# Stepwise mutation of a nanobody against an Actinomycetes cupin

Target, a cupin from Actinomycetes: MSTQKQPTTATVKGPEEWFTGDAYFNAYYTGRAPSRVRLNLVRFTPGAHTAWHRHAVGQILHVTEGRGYVQSLGEDLVELHPGDTVYTPAGEWHWHGATADNFMCHLALWEAPTNSGDPETEWGDKLTDGQYPTDTTHTTS

Starting nanobody (numbered sequentially, not by an antibody scheme): QVQLQESGGGLVQAGGSLRLSCAVSGITVSTAVMYWYRQAPGKQRELVAIIDIYGDTAYADSAKGRFTISRDNTKNTVYLQMDNLKPEDTAVYYCNAFNGIFSYWGQGTQVTVSS

Co-folded model of the target and the binder:
């Protein structure tokens, strides 16, 4: 066993069922047993975002470029900037994506569950009118 | 578009054997982590078996020594060979494919083990 550079993977477009706007994905590492890790690069075009979703073990986002949002159901919107690391807890419904006028790129890291029948990711509804912030003229900090 | 179709379920007596199949389209099975899950009535879905992109396998304790996951890359199909079946193996069995990014589920196939 030795250190191995992982093979290059093709870019995958996020399916319209689970994404509004265009999002693109590259799988960087899918853990070899006993590892359960998932590591992906995700790129959102301006305005693009996920549907509501949750992860059996939770999800880490690490922002590499641009500006974005993350929001848990019933909580305040959180703005994302390069270098930010966010953890969305196991079972918590959330969405995330780019701001209306910027790309947002992040690493996504999560784990397959060890002894649960729950899916790694459970998808809910797309955001409805008024849930995605579209007013970029207001001052924010 | 990714589709998974399970087949091979049915009624079998205790001690018998079944082979489940999962025919896959839209994903190449050799490049995905493939799973079998099961769900008995009134119970949570539980993991049964895994085969990863390297061909490494893992099993739930309840399946070890009795069940074998395998794949046929030329048919793009994953199998679950189930031997020495017990009534507690009665469940709907689901195939799942994880392409490194997204997971996809089949509709399930019923396995019923009579005593």
């Amino acid at each position: 066993m030795s250190t191995q550079k992982q093979p290059t993977t093709a870019t995958v477009k996020g399916p319209e069922e689970w994404f509004t706007g265009d999002a693109y994905f590259n799988a960087y590492y899918t853990g070899r047993a006993p590892s359960r890790v998932r590591l992906n690069l995700v790129r959102f075009t301006p305005g693009a975002h996920t549907a509501w979703h949750r992860h059996a073990v939770g999800q880490i986002l690490h922002v590499t470029e641009g500006r974005g949002y993350v929001q848990s159901l019933g909580e305040d919107l959180v703005e994302l900037h390069p270098g930010d690391t966010v953890y969305t807890p196991a079972g918590e419904w959330h969405w995330h994506g780019a701001t209306a006028d910027n790309f947002m790129c992040h690493l996504a890291l999560w784990e397959a569950p060890t002894n649960s029948g729950d899916p790694e990711t459970e998808w809910g509804d797309k955001l409805t009118d008024g849930q995605y912030p579209t007013d970029t003229t207001h001052t924010t900090s | 578009q990714v589709q998974l179709q399970e087949s091979g379920g049915g009624l079998v007596q205790a001690g018998g054997s079944l082979r489940l199949s999962c025919a896959v389209s839209g994903i190449t099975v050799s490049t995905a982590v493939m799973y079998w899950y099961r769900q008995a009535p009134g119970k949570q879905r539980e993991l049964v078996a895994i085969i990863d992109i390297y061909g490494d396998t893992a099993y739930a304790d309840s399946a070890k020594g009795r069940f074998t996951i395998s794949r046929d890359n030329t048919k793009n199909t994953v199998y679950l060979q189930m031997d020495n079946l017990k009534p507690e193996d009665t469940a709907v069995y689901y195939c799942n494919a994880f392409n490194g990014i997204f997971s996809y589920w089949g509709q399930g196939t019923q396995v019923t083990v009579s005593s």

All structures were computed, and every binding outcome is a prediction drawn from a modeled interface, not a measurement.

## 1. Y54W and F98L

In the nanobody, Tyr54 (CDR2) lay against target Arg32, and Phe98 (CDR3) against target Thr30, Arg38 and Trp110. With both mutations, predicted affinity fell. Trp54 spread over target Thr30 to Arg32, but Leu98 reached only Glu120. Losing the phenyl ring's packing may have been responsible, though neither mutation was tested alone.

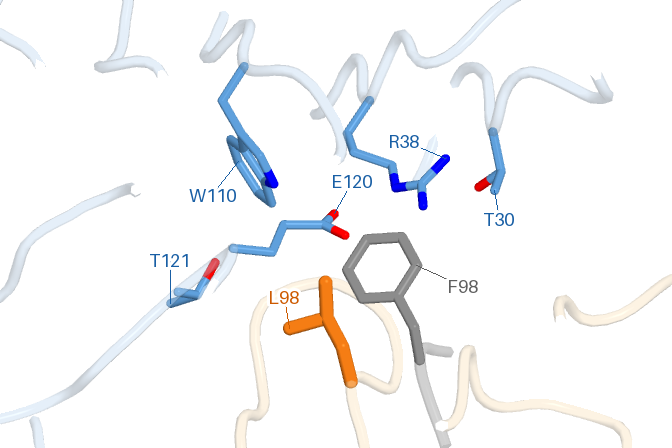
F98L near target Thr30, Arg38, Trp110 and Glu120, with the old side chain gray, the new one orange and target residues blue. In every panel, a dashed line is a polar contact in that particular model; some don't hold up in repeat predictions, and the text doesn't count them.

## 2. I101F

Ile101 in CDR3 contacted target Val12, Phe25 and Ala27. Its replacement was predicted to diminish binding. Phe101 kept these partners and added Asn26, while binder Phe98 lost target Thr30. Extra hydrophobic bulk apparently offered no advantage here.

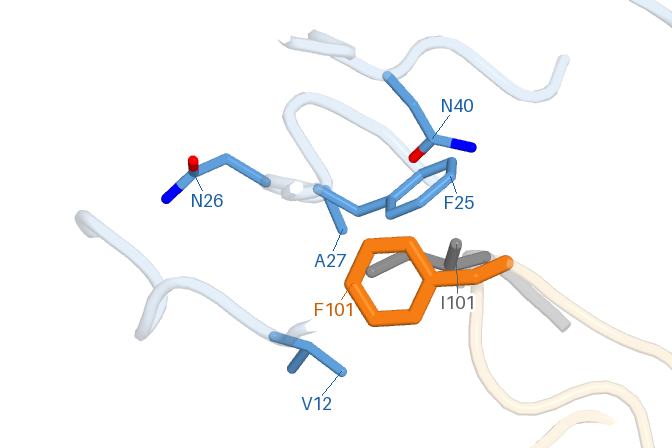
I101F beside target Val12, Phe25, Asn26 and Ala27.

## 3. Y54W and D56E

Both CDR2 residues engaged target Arg32, Tyr54 by packing and Asp56 through a salt bridge. Predicted affinity was essentially unchanged. Trp54 and Glu56 reproduced those interactions, suggesting that an aromatic ring and a carboxylate suited this arginine in either size.

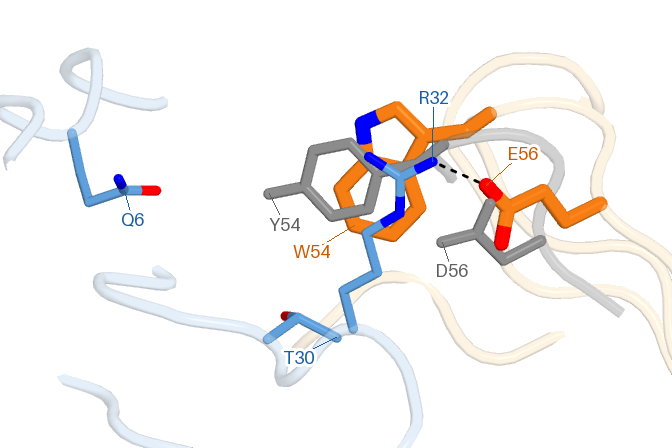
Y54W and D56E near target Thr30 and Arg32.

## 4. D56N and I101E

These mutations replaced the acid paired with target Arg32 and the isoleucine touching target Val12, Phe25 and Ala27. The variant was predicted to bind far worse, and no reliable complex could be modeled. Neutralizing the salt bridge, putting a charge on a nonpolar patch, or both could explain this.

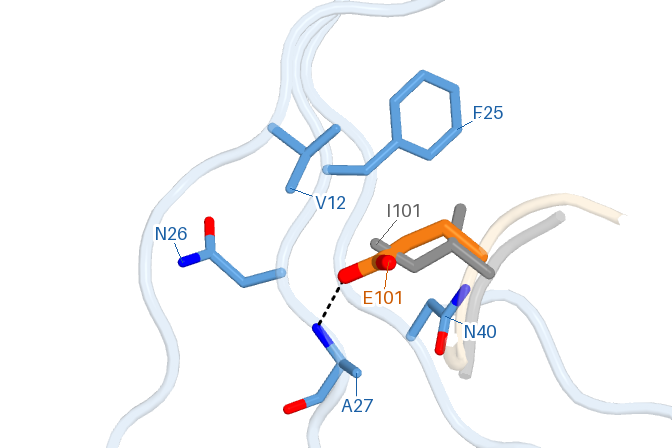
I101E with target Val12, Phe25, Ala27 and Asn40.

## 5. D56Y and F102N

Asp56 paired with target Arg32, while Phe102 in CDR3 nestled among target Gly14, Pro15, Trp18, Phe19, Phe25 and Trp123. Predicted affinity fell sharply, and the binder's placement became uncertain. A small amide would probably fill that aromatic pocket poorly, but the acid was removed in the same step.

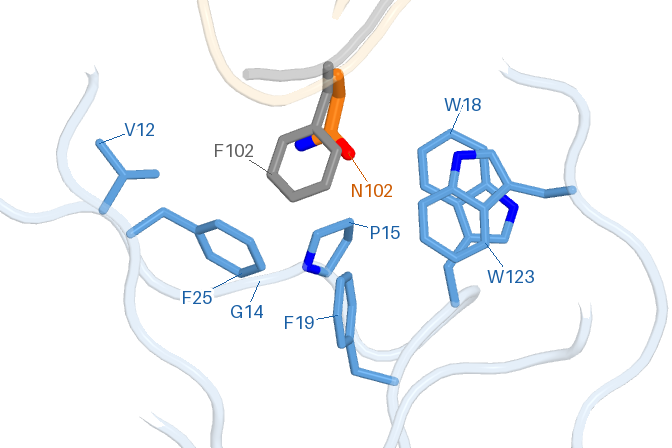
F102N among target Pro15, Trp18, Phe19, Phe25 and Trp123.

## 6. F102A

This step changed only Phe102, the occupant of the target's aromatic pocket. The mutation was predicted to destabilize the complex. Ala102 retained just target Trp18, the binder shifted, and its Tyr35 lost a hydrogen bond to target Arg38. The ring therefore seemed to anchor the nanobody.

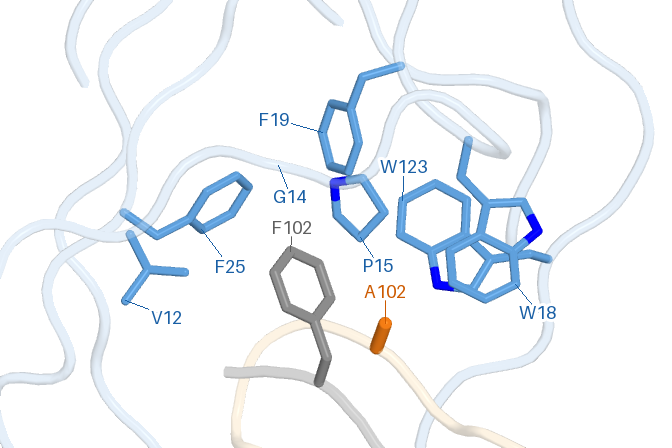
F102A facing target Trp18, Phe19, Phe25 and Trp123.

## 7. V33Q and F102I

Val33 in CDR1 only grazed target Thr30, whereas Phe102 filled the aromatic pocket. The double mutant was predicted to bind much more weakly and yielded no trustworthy arrangement. Branched isoleucine may be a poor substitute for a flat ring, although Gln33 could also have contributed.

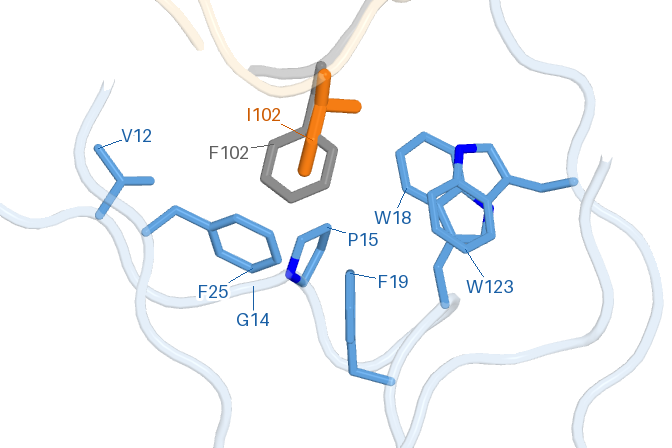
F102I with target Pro15, Trp18, Phe19 and Phe25.

## 8. F98H and S103K

Phe98 rested on target Thr30, Arg38 and Trp110, and Ser103 in CDR3 brushed target Trp18. Together the mutations were predicted to diminish binding. His98 contacted target Arg38 and Glu120, Lys103 remained peripheral, and binder Tyr104 came away from Trp18. Reduced packing was a plausible cause, not assignable to either mutation.

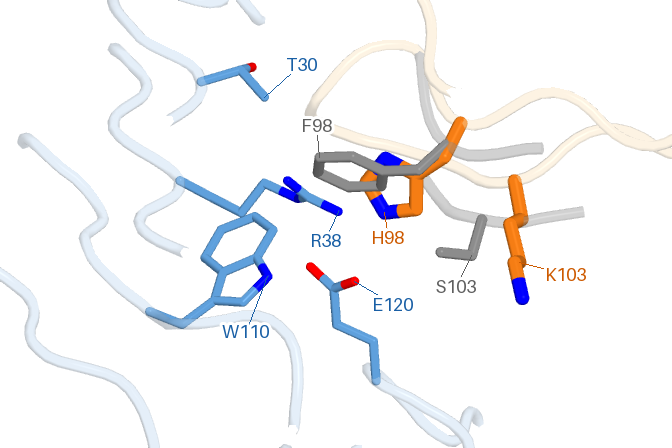
F98H and S103K, shown with target Thr30, Arg38, Trp110 and Glu120.

## 9. Y35R

Tyr35 in CDR1 hydrogen-bonded to target Arg38 and Glu120. The variant was predicted to bind about as well as the parent sequence. Arg35 formed a salt bridge with Glu120 but sat close to Arg38, so attraction and repulsion may have canceled.

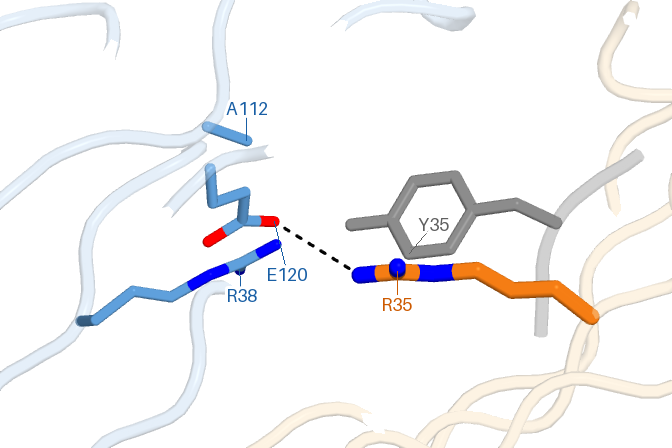
Y35R near target Arg38 and Glu120.

## 10. I101Y

The parent sequence still had Ile101 against target Val12, Phe25 and Ala27. Tyrosine left predicted affinity about level. It added packing on target Asn26 and a hydrogen bond to the Ala10 backbone, while binder Phe102 lost target Trp123. That bond may have offset the cost of bulk, explaining why tyrosine fared better than phenylalanine.

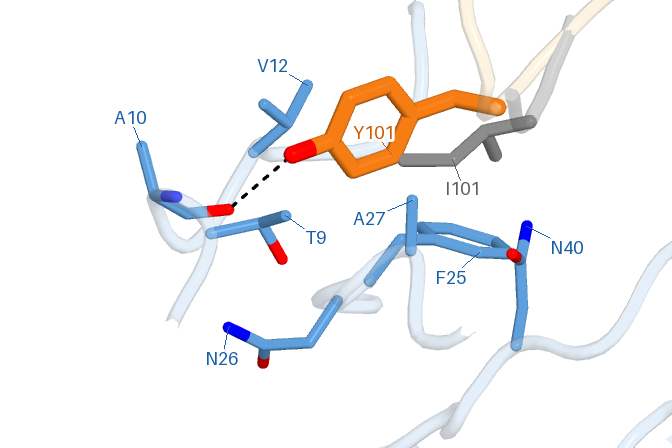
I101Y with target Ala10, Val12, Phe25, Asn26 and Ala27.

## 11. I101S

Here a small polar residue replaced the isoleucine lying on target Val12, Phe25 and Ala27. Predicted affinity rose, and the variant became the parent sequence. Ser101 still touched Phe25 and now hydrogen-bonded to target Asn40. A compact hydroxyl side chain with a polar partner appeared to be worth more than broad nonpolar contact.

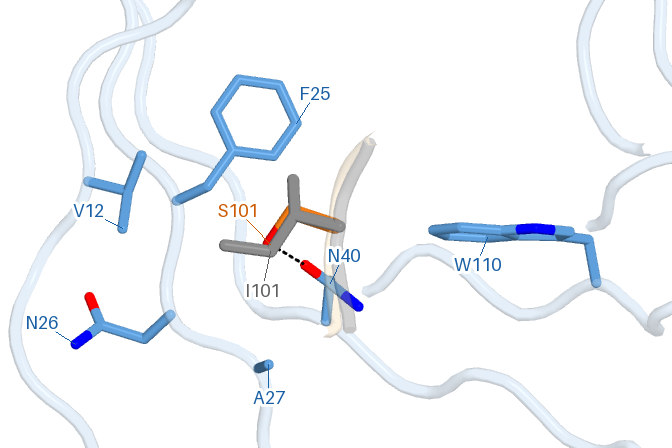
I101S beside target Phe25 and Asn40.

## 12. N99V

Asn99 in CDR3 made only marginal contact with target Val12. Valine was predicted to destabilize the complex severely. It found no lasting partner, and binder Tyr35 and Phe98 both lost target Arg38, while the Gly100 backbone lost its hydrogen bond to target Asn40. Branching close to the backbone may have distorted the loop.

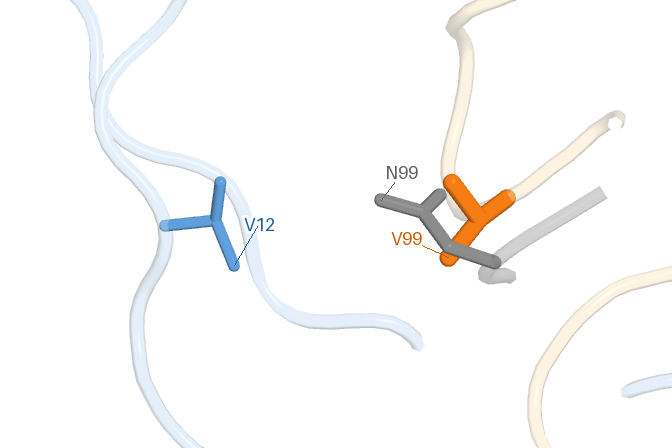
N99V near target Val12.

## 13. S101L

Ser101 touched target Phe25 and hydrogen-bonded to target Asn40. The leucine variant was predicted to bind worse. Leu101 packed against Val12, Phe25, Ala27 and Asn40 of the target but could not form the side-chain hydrogen bond, and binder Phe102 lost target Gly14 and Trp123. The larger residue may have unsettled its neighbor in the pocket.

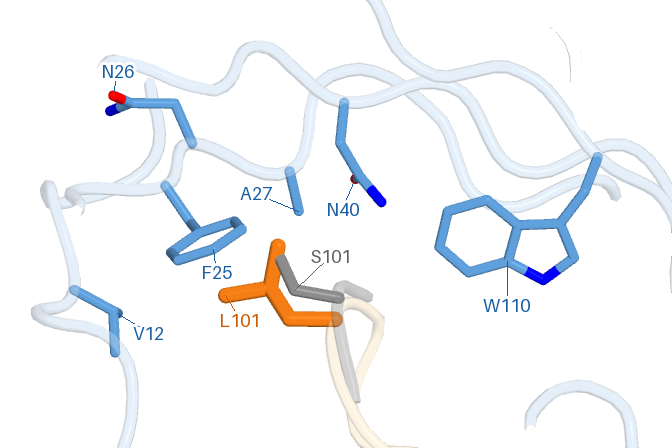
S101L with target Val12, Phe25, Ala27 and Asn40.

## 14. F98Q and G100V

Phe98 contacted target Thr30, Arg38 and Trp110, and the backbone of Gly100 in CDR3 hydrogen-bonded to target Asn40. The pair was predicted to boost binding and was carried forward alongside Ser101. Gln98 lay on target Glu120 and hydrogen-bonded to both the side chain and backbone of Thr121, while Val100 covered target Phe25. Binder Ile53 and Tyr54 also engaged target Thr30, although Tyr35 lost Arg38. The new interactions probably outweighed the lost ones, but each mutation's share remained unresolved.

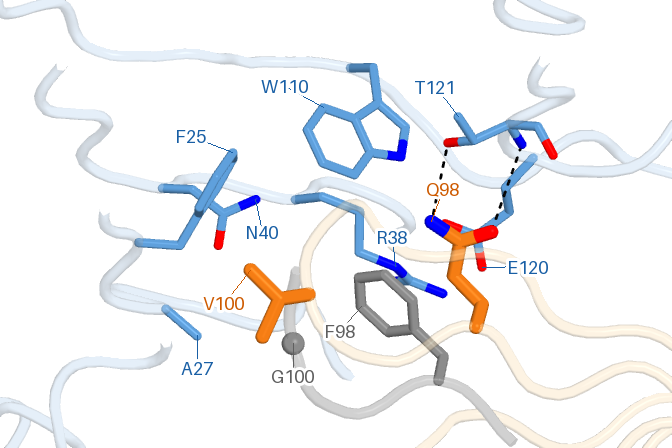
F98Q and G100V with target Phe25, Asn40, Glu120 and Thr121.

## 15. Y35H and Y54R

Tyr35 hydrogen-bonded to target Glu120, while Tyr54 packed against target Thr30 and Arg32 and hydrogen-bonded to the Thr30 backbone. Predicted affinity fell steeply, with no dependable model of the complex. Arg54 might have repelled Arg32, and the shorter His35 might have failed to reach Glu120.

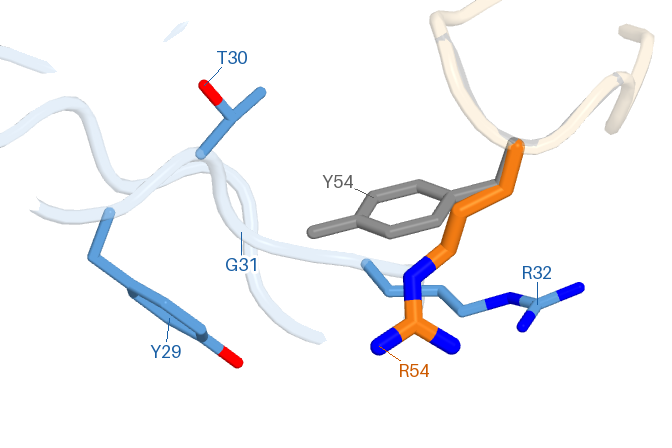
Y54R laid onto the parent sequence's pose, near target Thr30, Gly31 and Arg32.

## 16. N99Y

In the parent sequence, Asn99 had no persistent contact with the target. The tyrosine variant was predicted to bind more tightly and was retained. Tyr99 packed against target Val12, probably because its ring could reach a nonpolar surface that asparagine and valine had left largely unused.

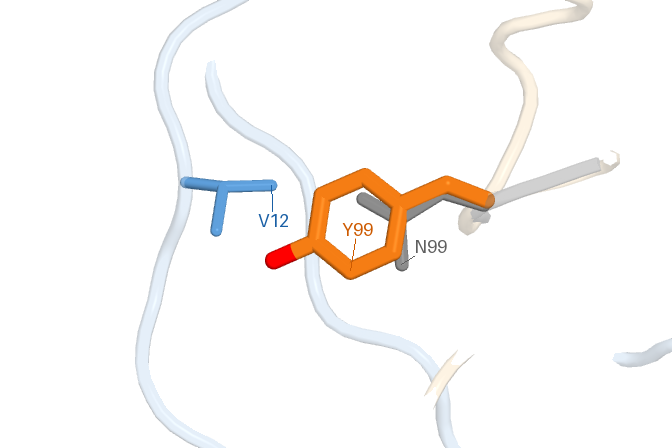
N99Y beside target Val12.

## Final design and target preferences

The best design combined F98Q, N99Y, G100V and I101S, all in CDR3. It had a confidently modeled interface and was predicted to bind far better than the starting nanobody.

Final sequence: QVQLQESGGGLVQAGGSLRLSCAVSGITVSTAVMYWYRQAPGKQRELVAIIDIYGDTAYADSAKGRFTISRDNTKNTVYLQMDNLKPEDTAVYYCNAQYVSFSYWGQGTQVTVSS

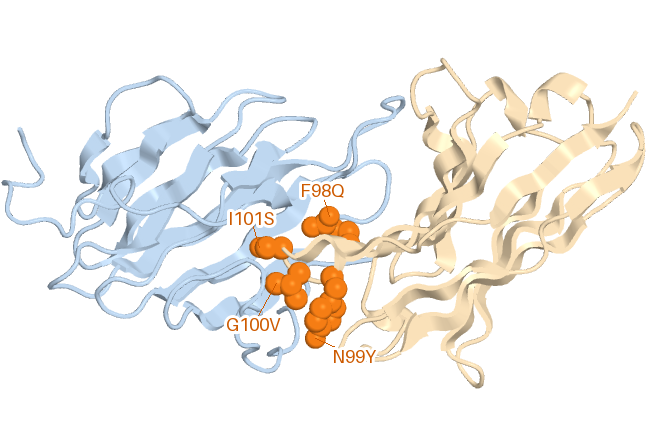
The final complex, with the target pale blue, the binder pale orange and side chains that differ from the start as orange spheres.

The predictions favored an interface centered on CDR3, with Phe102 in the pocket formed by target Pro15, Trp18, Phe19 and Phe25. Beside it, they favored a small hydroxyl side chain at binder position 101 for target Asn40 and an aromatic ring at 99 for target Val12. Gln98 and Val100 were favored as a pair, supplying hydrogen bonds to target Thr121 and nonpolar contact with Phe25.

Outside CDR3, the preferred models kept an aromatic residue at 54 and an acid at 56 against target Arg32, and a hydrogen-bond donor at 35 for target Glu120. Framework Tyr37, Arg45 and Trp105, never mutated, contacted the target loop at Gly117 and Pro119.

The predictions argued against shrinking Phe102, placing valine at 99, or using a bulky, purely hydrophobic residue at 101. Removing the acid at 56, introducing one at 101 and placing arginine at 54 also looked unfavorable, though each was seen only in double mutants.